# An antibody Fv against a Poales BPM/SPOP BACK domain-containing protein

## The starting interface

The starting design was an antibody Fv modelled against a largely helical site on a BPM/SPOP BACK domain-containing protein from Poales. All structures and outcomes described here came from computer models, and none was checked in the laboratory.

Target sequence, possibly a single domain of the protein: MDDGEEAAAVMAQYLLVAADRYGMERLKKVCEDVLFRHVVVATAATSLALAEQHDCPELKDAILRFVTSPARLKAVMASDGYEHLITSFPSIATEILAMLAAQLST

Starting Fv: VH: QVHLQQSGAELMKPGASVKISCKATGYLFTFAPMEWVKQRPGHGLEWLGEIDLDDGNIHYNEKFKGKATFTTDTSSNTAYMQLSSLTSEDSAVYYCSRTEGIYPFAYWGQGTSVTVSS VL: DIVMTQATPSIPVTPGESVSISCRSNKSFDSEVALRYIYWFLQRPGQSPRLLIFRLSSRASGVPDRFSGSGSGTAFTLRISRVEAADVGIYFCLQGFYNPKTFGAGTKLELK

A model of the two together, with the target as the first chain:
């Protein structure tokens, strides 16, 4: 476990929320990039929920690409944040299914 | 400060194989795939496929399956593409490309020219 | 395979003009998710491609706001307002949602 990575991700989450609340668009963009650089399986569902909640469409898409990897999806679905994500934003499950279906059309 | 450095130009005979390298220096998002792209004059850009540097998952463009083989060396931060059974149709510039943070396809190597002589 | 068609191979422009570059697919991108995988690139003479637009309409880092992307269904557009001499080159669209990812053939922007 990388404690420094997780702490940086948690700080970026708090700063993202504050930047969104106070309309600080440049700070918000910096926080999005920091959040994505520190995404791991354990934090992916929480970060995706934050991106959806705070209207971060580029961050949302980047995390969706991360979680729809065949190797990572199973682990993300087992993570602590997954149930909250799907309960709060059920459209995310539909988006994941659409992305998986596109891969099968080969 | 991220840079993708590709191996130099190759002059090859028909039927041979060639291996192109793409070395990443500086900080890179480790979960983004390395994309490979072919460019021939008059044929534009063609996507050859991608290899995920974290889980090793590979997606080949079916048109190039068997022609191109992707490998990586994580210890040197280098991706490789081997082209086998070279023909004149393989003469092209080949690019590698990767994500920067939230920006997909943000980094491109300088290109590797492969020329297959007759 | 998804075919991305850029019907116009070359567009002559005068600096200061606005121009639109079209890209059409042979499959409708009706899903909001699929539209997020529409990209635009510029390749200047002698250079590697450079990302301009991703996620249909989001500008890459350092791309001025005179570049904009839009589209839906089968029709996608890159608009360049107030064209500059540095904008000369070949513009490619890409769809990256359906495998294999496929590029348009390119539209060359050149000065009159």
């Amino acid at each position: 476990m990388d404690d420094g990575e997780e702490a940086a991700a948690v700080m970026a989450q708090y700063l993202l929320v504050a930047a969104d609340r106070y309309g600080m668009e440049r700070l918000k963009k910096v926080c999005e990039d920091v959040l994505f650089r520190h995404v791991v399986v354990a934090t992916a569902a929480t970060s995706l929920a934050l991106a959806e909640q705070h209207d971060c469409p580029e961050l949302k898409d980047a995390i969706l690409r991360f979680v729809t990897s065949p190797a990572r999806l199973k682990a993300v679905m087992a993570s602590d944040g997954y149930e909250h994500l799907i309960t709060s934003f059920p459209s995310i499950a539909t988006e994941i299914l659409a992305m998986l279906a596109a891969q099968l059309s080969t | 400060q991220v840079h993708l450095q590709q191996s130099g130009a190759e002059l090859m005979k028909p039927g041979a194989s060639v291996k192109i390298s793409c070395k990443a220096t500086g900080y890179l998002f480790t979960f983004a795939p390395m994309e490979w792209v072919k460019q021939r004059p008059g044929h534009g850009l063609e996507w050859l496929g991608e290899i995920d540097l974290d889980d090793g998952n590979i997606h080949y463009n079916e048109k190039f399956k068997g022609k191109a083989t992707f490998t990586t060396d994580t210890s040197s931060n280098t991706a490789y593409m081997q082209l086998s059974s070279l023909t004149s149709e393989d003469s092209a510039v080949y690019y590698c490309s990767r994500t920067e943070g939230i920006y997909p396809f943000a980094y491109w190597g300088q290109g590797t020219s492969v020329t297959v002589s007759s | 395979d998804i075919v991305m068609t850029q019907a116009t191979p070359s567009i002559p422009v005068t600096p200061g003009e606005s121009v639109s570059i079209s890209c059409r697919s042979n499959k409708s991108f009706d899903s909001e998710v699929a539209l997020r995988y529409i990209y635009w690139f510029l390749q200047r003479p002698g250079q590697s491609p450079r990302l301009l637009i991703f996620r249909l309409s989001s500008r890459a880092s350092g791309v001025p706001d005179r570049f904009s992307g839009s589209g839906s269904g089968t029709a996608f557009t890159l608009r360049i307002s107030r064209v500059e001499a540095a904008d000369v080159g070949i513009y490619f669209c890409l769809q990256g949602f359906y495998n294999p990812k496929t590029f348009g053939a390119g539209t060359k922007l050149e000065l009159k």

Numbering runs sequentially along each chain. Binder residues are marked VH or VL, and unmarked residues belong to the target.

CDR-H1 laid aromatic side chains against F36, R37 and F66, while VH I102 in CDR-H3 sat among F36, E58 and A62. VH D52 and VH D54 formed salt bridges with R72. The light chain met D61 with two arginines, VL R36 and VL R55, and covered the helix bearing E95, A98, M99 and A102.

## The acidic patch and the CDR-H3 contact

Trial 1 combined VH F29M/Y103D with VL R55L/N99D. VH F29 had touched F36 and R37, VH Y103 had no stable contact, and VL N99 lay against T106. VL R55 had bridged to D61, touched E58 and hydrogen-bonded to the P57 backbone. The set was predicted to impair binding and was dropped. No reliable pose emerged. Losing a salt bridge while adding two carboxylates against a partly acidic site may have hurt, but no single mutation could be blamed.

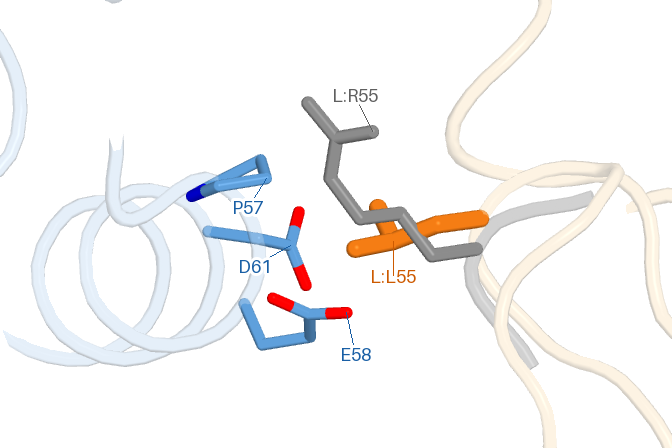
VL R55L near P57, E58 and D61, with the old side chain in gray, the new one in orange and target residues in blue. Each close-up shows one of several predicted models, with close polar atoms joined by dashes; the text counts only contacts that most of the models share.

Trial 2 tested VL R36D. The arginine had formed salt bridges with D61 and E95, although it also lay near the positive K60. This charge reversal was computed to be strongly unfavorable, and the starting design remained the current lead. The model could not place the variant with confidence, probably because aspartate faced repulsion from both former partners.

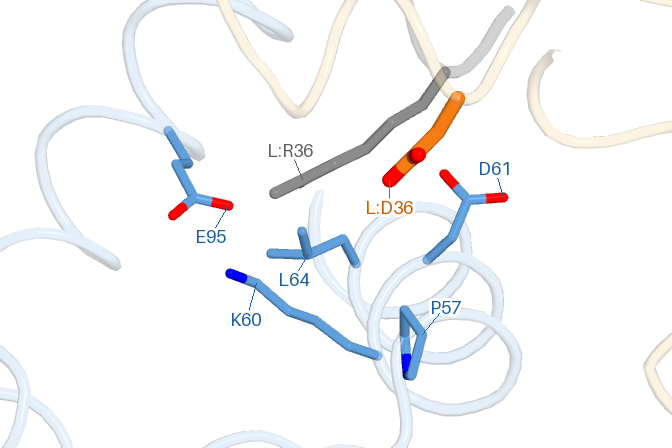
VL R36D with P57, K60, D61, L64 and E95.

In trial 3, VH I102E replaced the isoleucine nestled against F36, E58 and A62. Binding was predicted to be greatly impaired, so the mutation was discarded. The pose became uncertain here too. A carboxylate would likely be costly to bury against nonpolar side chains, especially beside the negative E58.

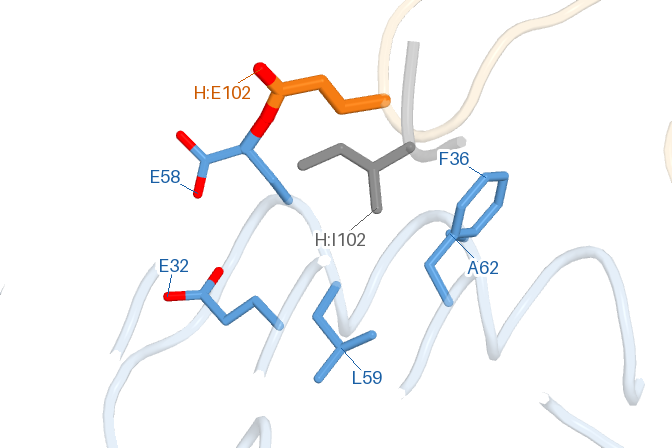
VH I102E among E32, F36, E58, L59 and A62.

Trial 4 changed the same isoleucine within VH D55N/I102L/P104A and VL R55Q. VH D55 had hydrogen-bonded to S69, VH P104 had rested on R65, and VL R55 had paired with D61. The combination was predicted to be very harmful and was not kept. It yielded no dependable structure. Each substitution was modest, but together they may have loosened CDR-H3 while giving up a salt bridge.

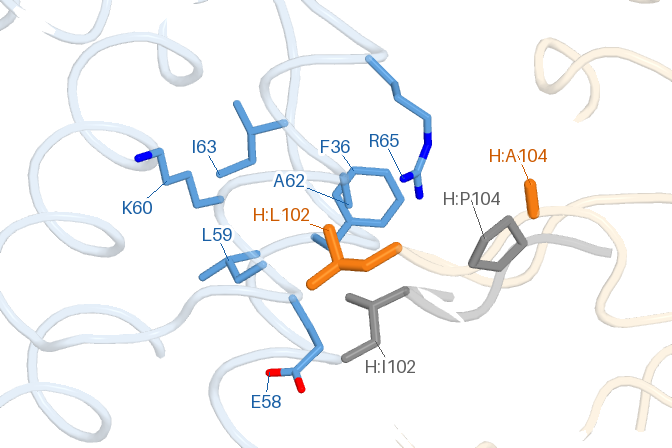
VH I102L/P104A laid onto the earlier design's pose, near F36, E58, A62 and R65.

## CDR-H1 and CDR-L1

Trial 5 introduced VH F29Y/F31Y/D52E and VL V33Y. The original residues had contacted, respectively, F36 and R37; F66; R72; and E95 and M99. The computed effect was neutral, leaving the current lead in place. VH Y29 added F66 and a hydrogen bond to the V39 backbone, VH Y31 reached R72, and VH E52 preserved the salt bridge. VL Y33 exchanged M99 for A98. Gains and losses may have cancelled.

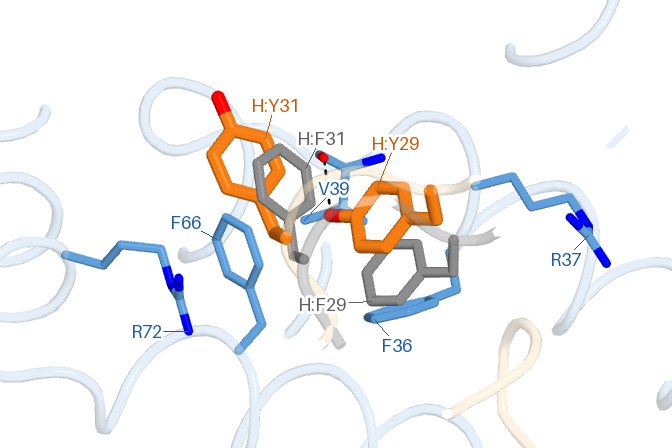
VH F29Y/F31Y beside F36, R37, V39, F66 and R72.

Trial 6 made only VL V33L, at the valine touching E95 and M99. It was predicted to improve binding and became the current lead. Leucine kept both partners, and its longer nonpolar side chain plausibly fitted better against the methionine. Elsewhere, VH H59 and VL N99 engaged Q103, and VH Y27 hydrogen-bonded to the R37 backbone, suggesting a small adjustment of the whole Fv.

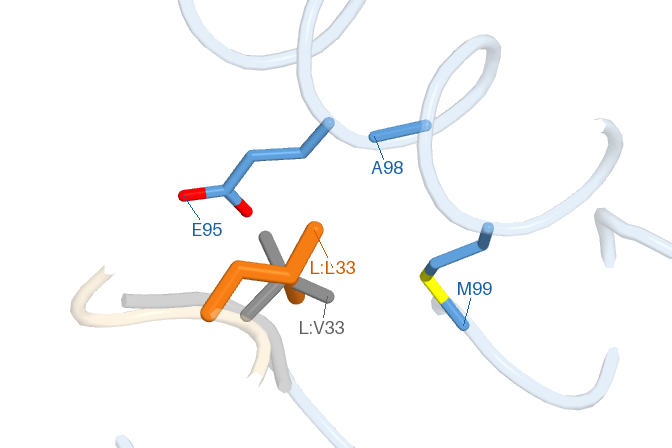
VL V33L against E95, A98 and M99.

Trial 7 comprised VH Y27F/F29H/G101P and VL F54L. VH Y27 had bonded to the R37 backbone, VH F29 had covered F36 and R37, VH G101 had grazed F36, and the framework residue VL F54 had touched E58. These mutations were predicted to be harmless but brought no benefit, and were set aside. VH P101 met A62 and made a backbone hydrogen bond to R65. That may have offset the weaker contact of VH H29 and the disengagement of VH F27 and VL L54.

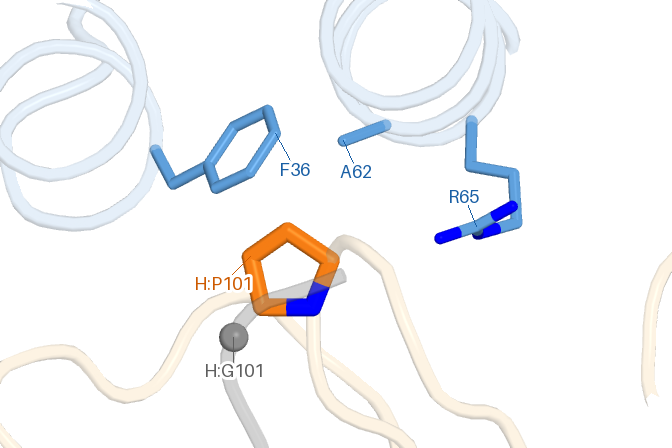
VH G101P with F36, A62 and R65, the old binder laid onto the new pose.

Trial 8 isolated VH F31Y, whose phenylalanine now contacted F36, V39 and F66. Predicted binding was essentially unchanged, as was the current lead. Tyrosine kept F66 and traded the other two for R72, apparently an even exchange.

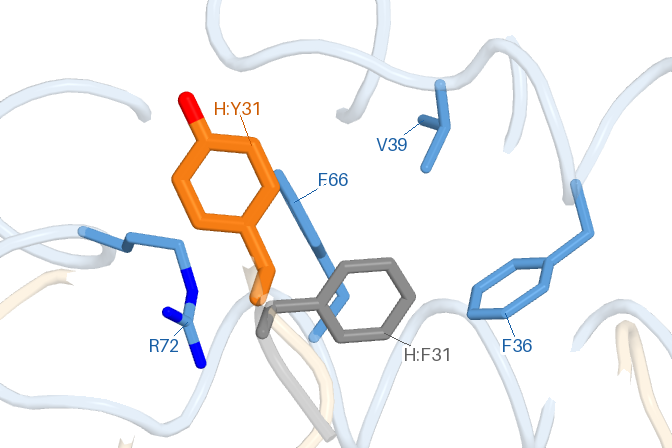
VH F31Y near F36, V39, F66 and R72.

The mutation in trial 9 was VL Y37P, at a tyrosine lying against R65. It was computed to be highly unfavorable and was rejected. No trustworthy pose remained. Proline removes both the aromatic ring and the backbone NH, so it may have cost the R65 contact and distorted the loop carrying VL R36.

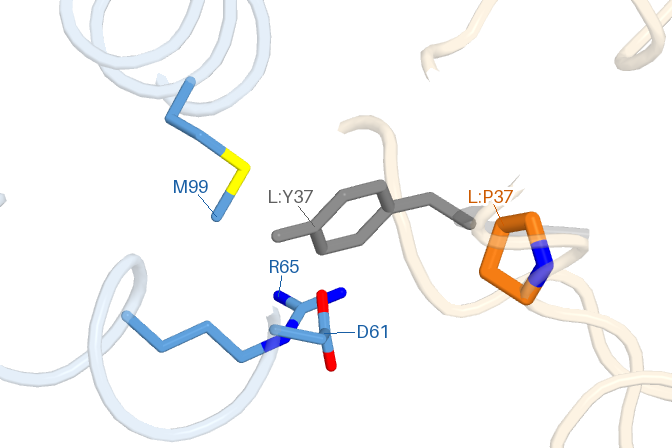
VL Y37P with D61, R65 and M99.

## Around F36, R37 and D61

Trial 10 paired VH F29S/F31Y, replacing the phenylalanines that touched F36 and R37, and F36, V39 and F66, respectively. The pair was predicted to be helpful, and both entered the current lead. VH S29 touched only R37, VH Y31 spread across F36, R65, F66 and R72, and VH Y27 lost its hydrogen bond. Since VH F31Y alone had been neutral, the gain seemed to require the serine, by itself or by helping the tyrosine settle.

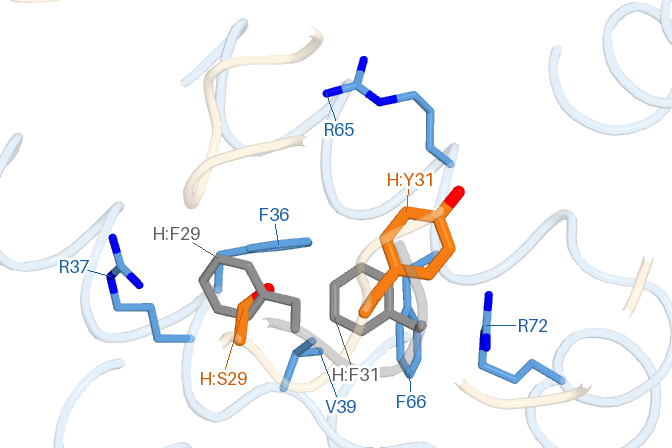
VH F29S/F31Y with F36, R37, V39, R65, F66 and R72.

Trial 11 tried VH P33I, at a proline with no persistent target contact. The change was computed to be favorable and was carried forward. Isoleucine made no stable contact either. VH E100 gained R37, while VL F97 lost A98 and VL N99 lost its bond to Q103. These contacts did not explain the result; an effect on loop shape was one possibility.

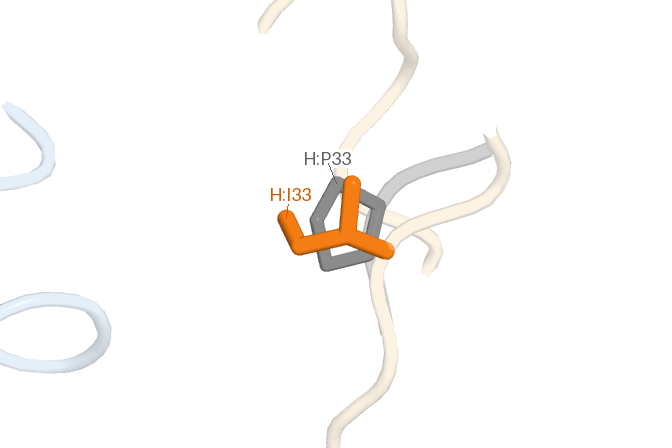
VH P33I, with no target residue close enough to be drawn.

Trial 12 returned to the arginine bridging D61 and E95 with VL R36H. The model predicted no appreciable effect on binding, and arginine was retained. Histidine touched and hydrogen-bonded to D61, without the salt bridges or the like-charge approach to K60. Together with trial 2, this suggested that a hydrogen-bonding group could stand in for the positive charge, whereas an acid could not.

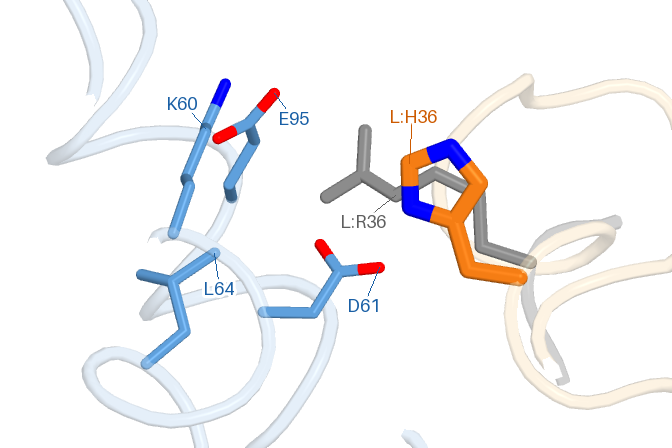
VL R36H among K60, D61, L64 and E95.

In trial 13, VH S29L replaced a serine that by then hydrogen-bonded to R37. It was computed to be neither favorable nor unfavorable, so serine stayed. Leucine lay against F36 and R37, and VH Y31 and VH I33 picked up R65, but VH E100 lost its salt bridge to R37. This apparent trade-off suggested that the position did not strictly need a small residue.

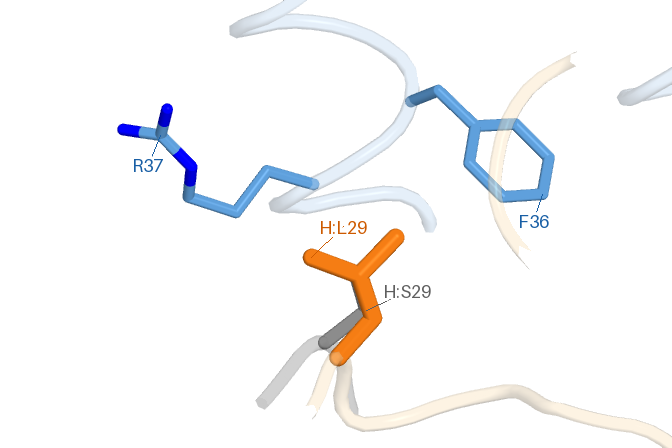
VH S29L next to F36 and R37.

## The R37, E58 and R72 edges

Trial 14 brought together VH Y27A/Y31L/E100H and VL S58Y. VH Y27 and VH E100 had both engaged R37, the latter through a salt bridge. VH Y31 had touched F36, F66 and R72, and VL S58 had hydrogen-bonded to E58. The variant was predicted to improve binding and took over as the current lead. VH A27 made no lasting contact, VH L31 kept F36 and F66, VH H100 hydrogen-bonded to R37, and VL Y58 covered P57 and E58. VH I33 also reached R65, and VH D55 settled against A71 and R72. Better packing may have outweighed the lost salt bridge, though the individual contributions were not separated.

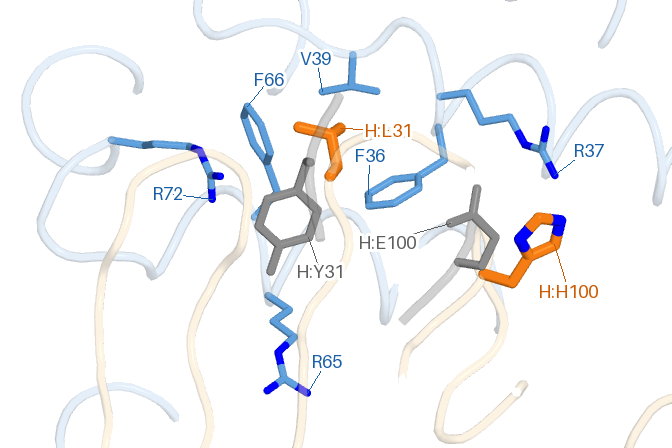
VH Y31L/E100H with F36, R37, V39, R65, F66 and R72.

Trial 15 examined VH D55W. The aspartate had hydrogen-bonded to S69, touched A71 and formed a salt bridge with R72. A large impairment of binding was predicted, and the current lead stood. Tryptophan lay against V41 and R72 without either polar bond. VH D54 also lost its bridge to R72, and VH N57 and VH H59 left P70 and Q103, respectively. The bulky ring probably disrupted the polar network of CDR-H2.

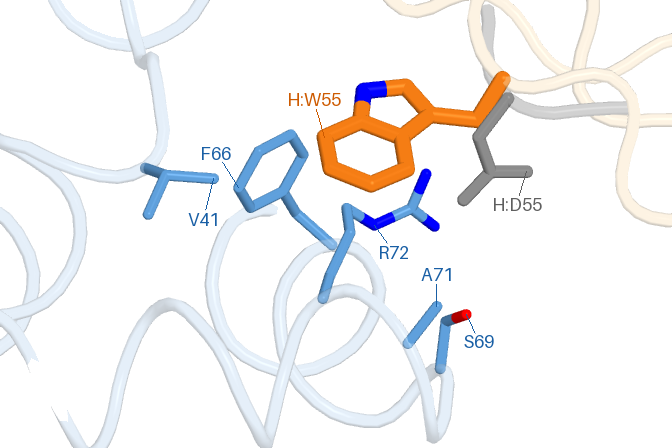
VH D55W near V41, F66, S69, A71 and R72.

## The final design and the target's preferences

The best design overall came from trial 14. It carried VH Y27A/F29S/F31L/P33I/E100H and VL V33L/S58Y, had a confidently modelled interface, and was predicted to bind far better than the starting Fv.

Final Fv: VH: QVHLQQSGAELMKPGASVKISCKATGALSTLAIMEWVKQRPGHGLEWLGEIDLDDGNIHYNEKFKGKATFTTDTSSNTAYMQLSSLTSEDSAVYYCSRTHGIYPFAYWGQGTSVTVSS VL: DIVMTQATPSIPVTPGESVSISCRSNKSFDSELALRYIYWFLQRPGQSPRLLIFRLSYRASGVPDRFSGSGSGTAFTLRISRVEAADVGIYFCLQGFYNPKTFGAGTKLELK

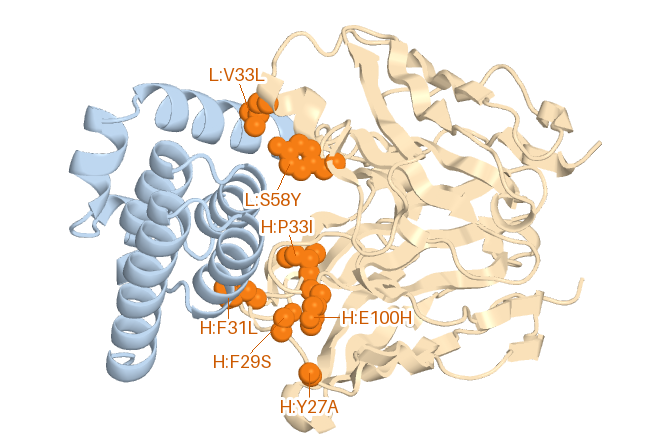
The final complex, with the target in pale blue, the binder in pale orange and side chains that differ from the start as orange spheres.

The predictions favored nonpolar side chains on the target's hydrophobic patches: VH I102 against F36, L59 and A62, VL L33 against M99, and leucine or an aromatic at VH 31 against F36 and F66. VL F97 and VL Y98 covered the area around A102 throughout, but were never varied.

The charged patches favored complementary partners. R72 was met by the CDR-H2 aspartates, with VH D55 also bonding to S69. D61 suited arginine or histidine at VL 36 and kept its salt bridge to VL R55, which was only replaced alongside other mutations. VH 29 accepted varied side chains, and the best design had isoleucine at VH 33 and tyrosine at VL 58.

The changes to avoid, according to the predictions, were an acid at VL 36 or VH 102, proline in place of VL Y37, and a bulky aromatic in place of VH D55.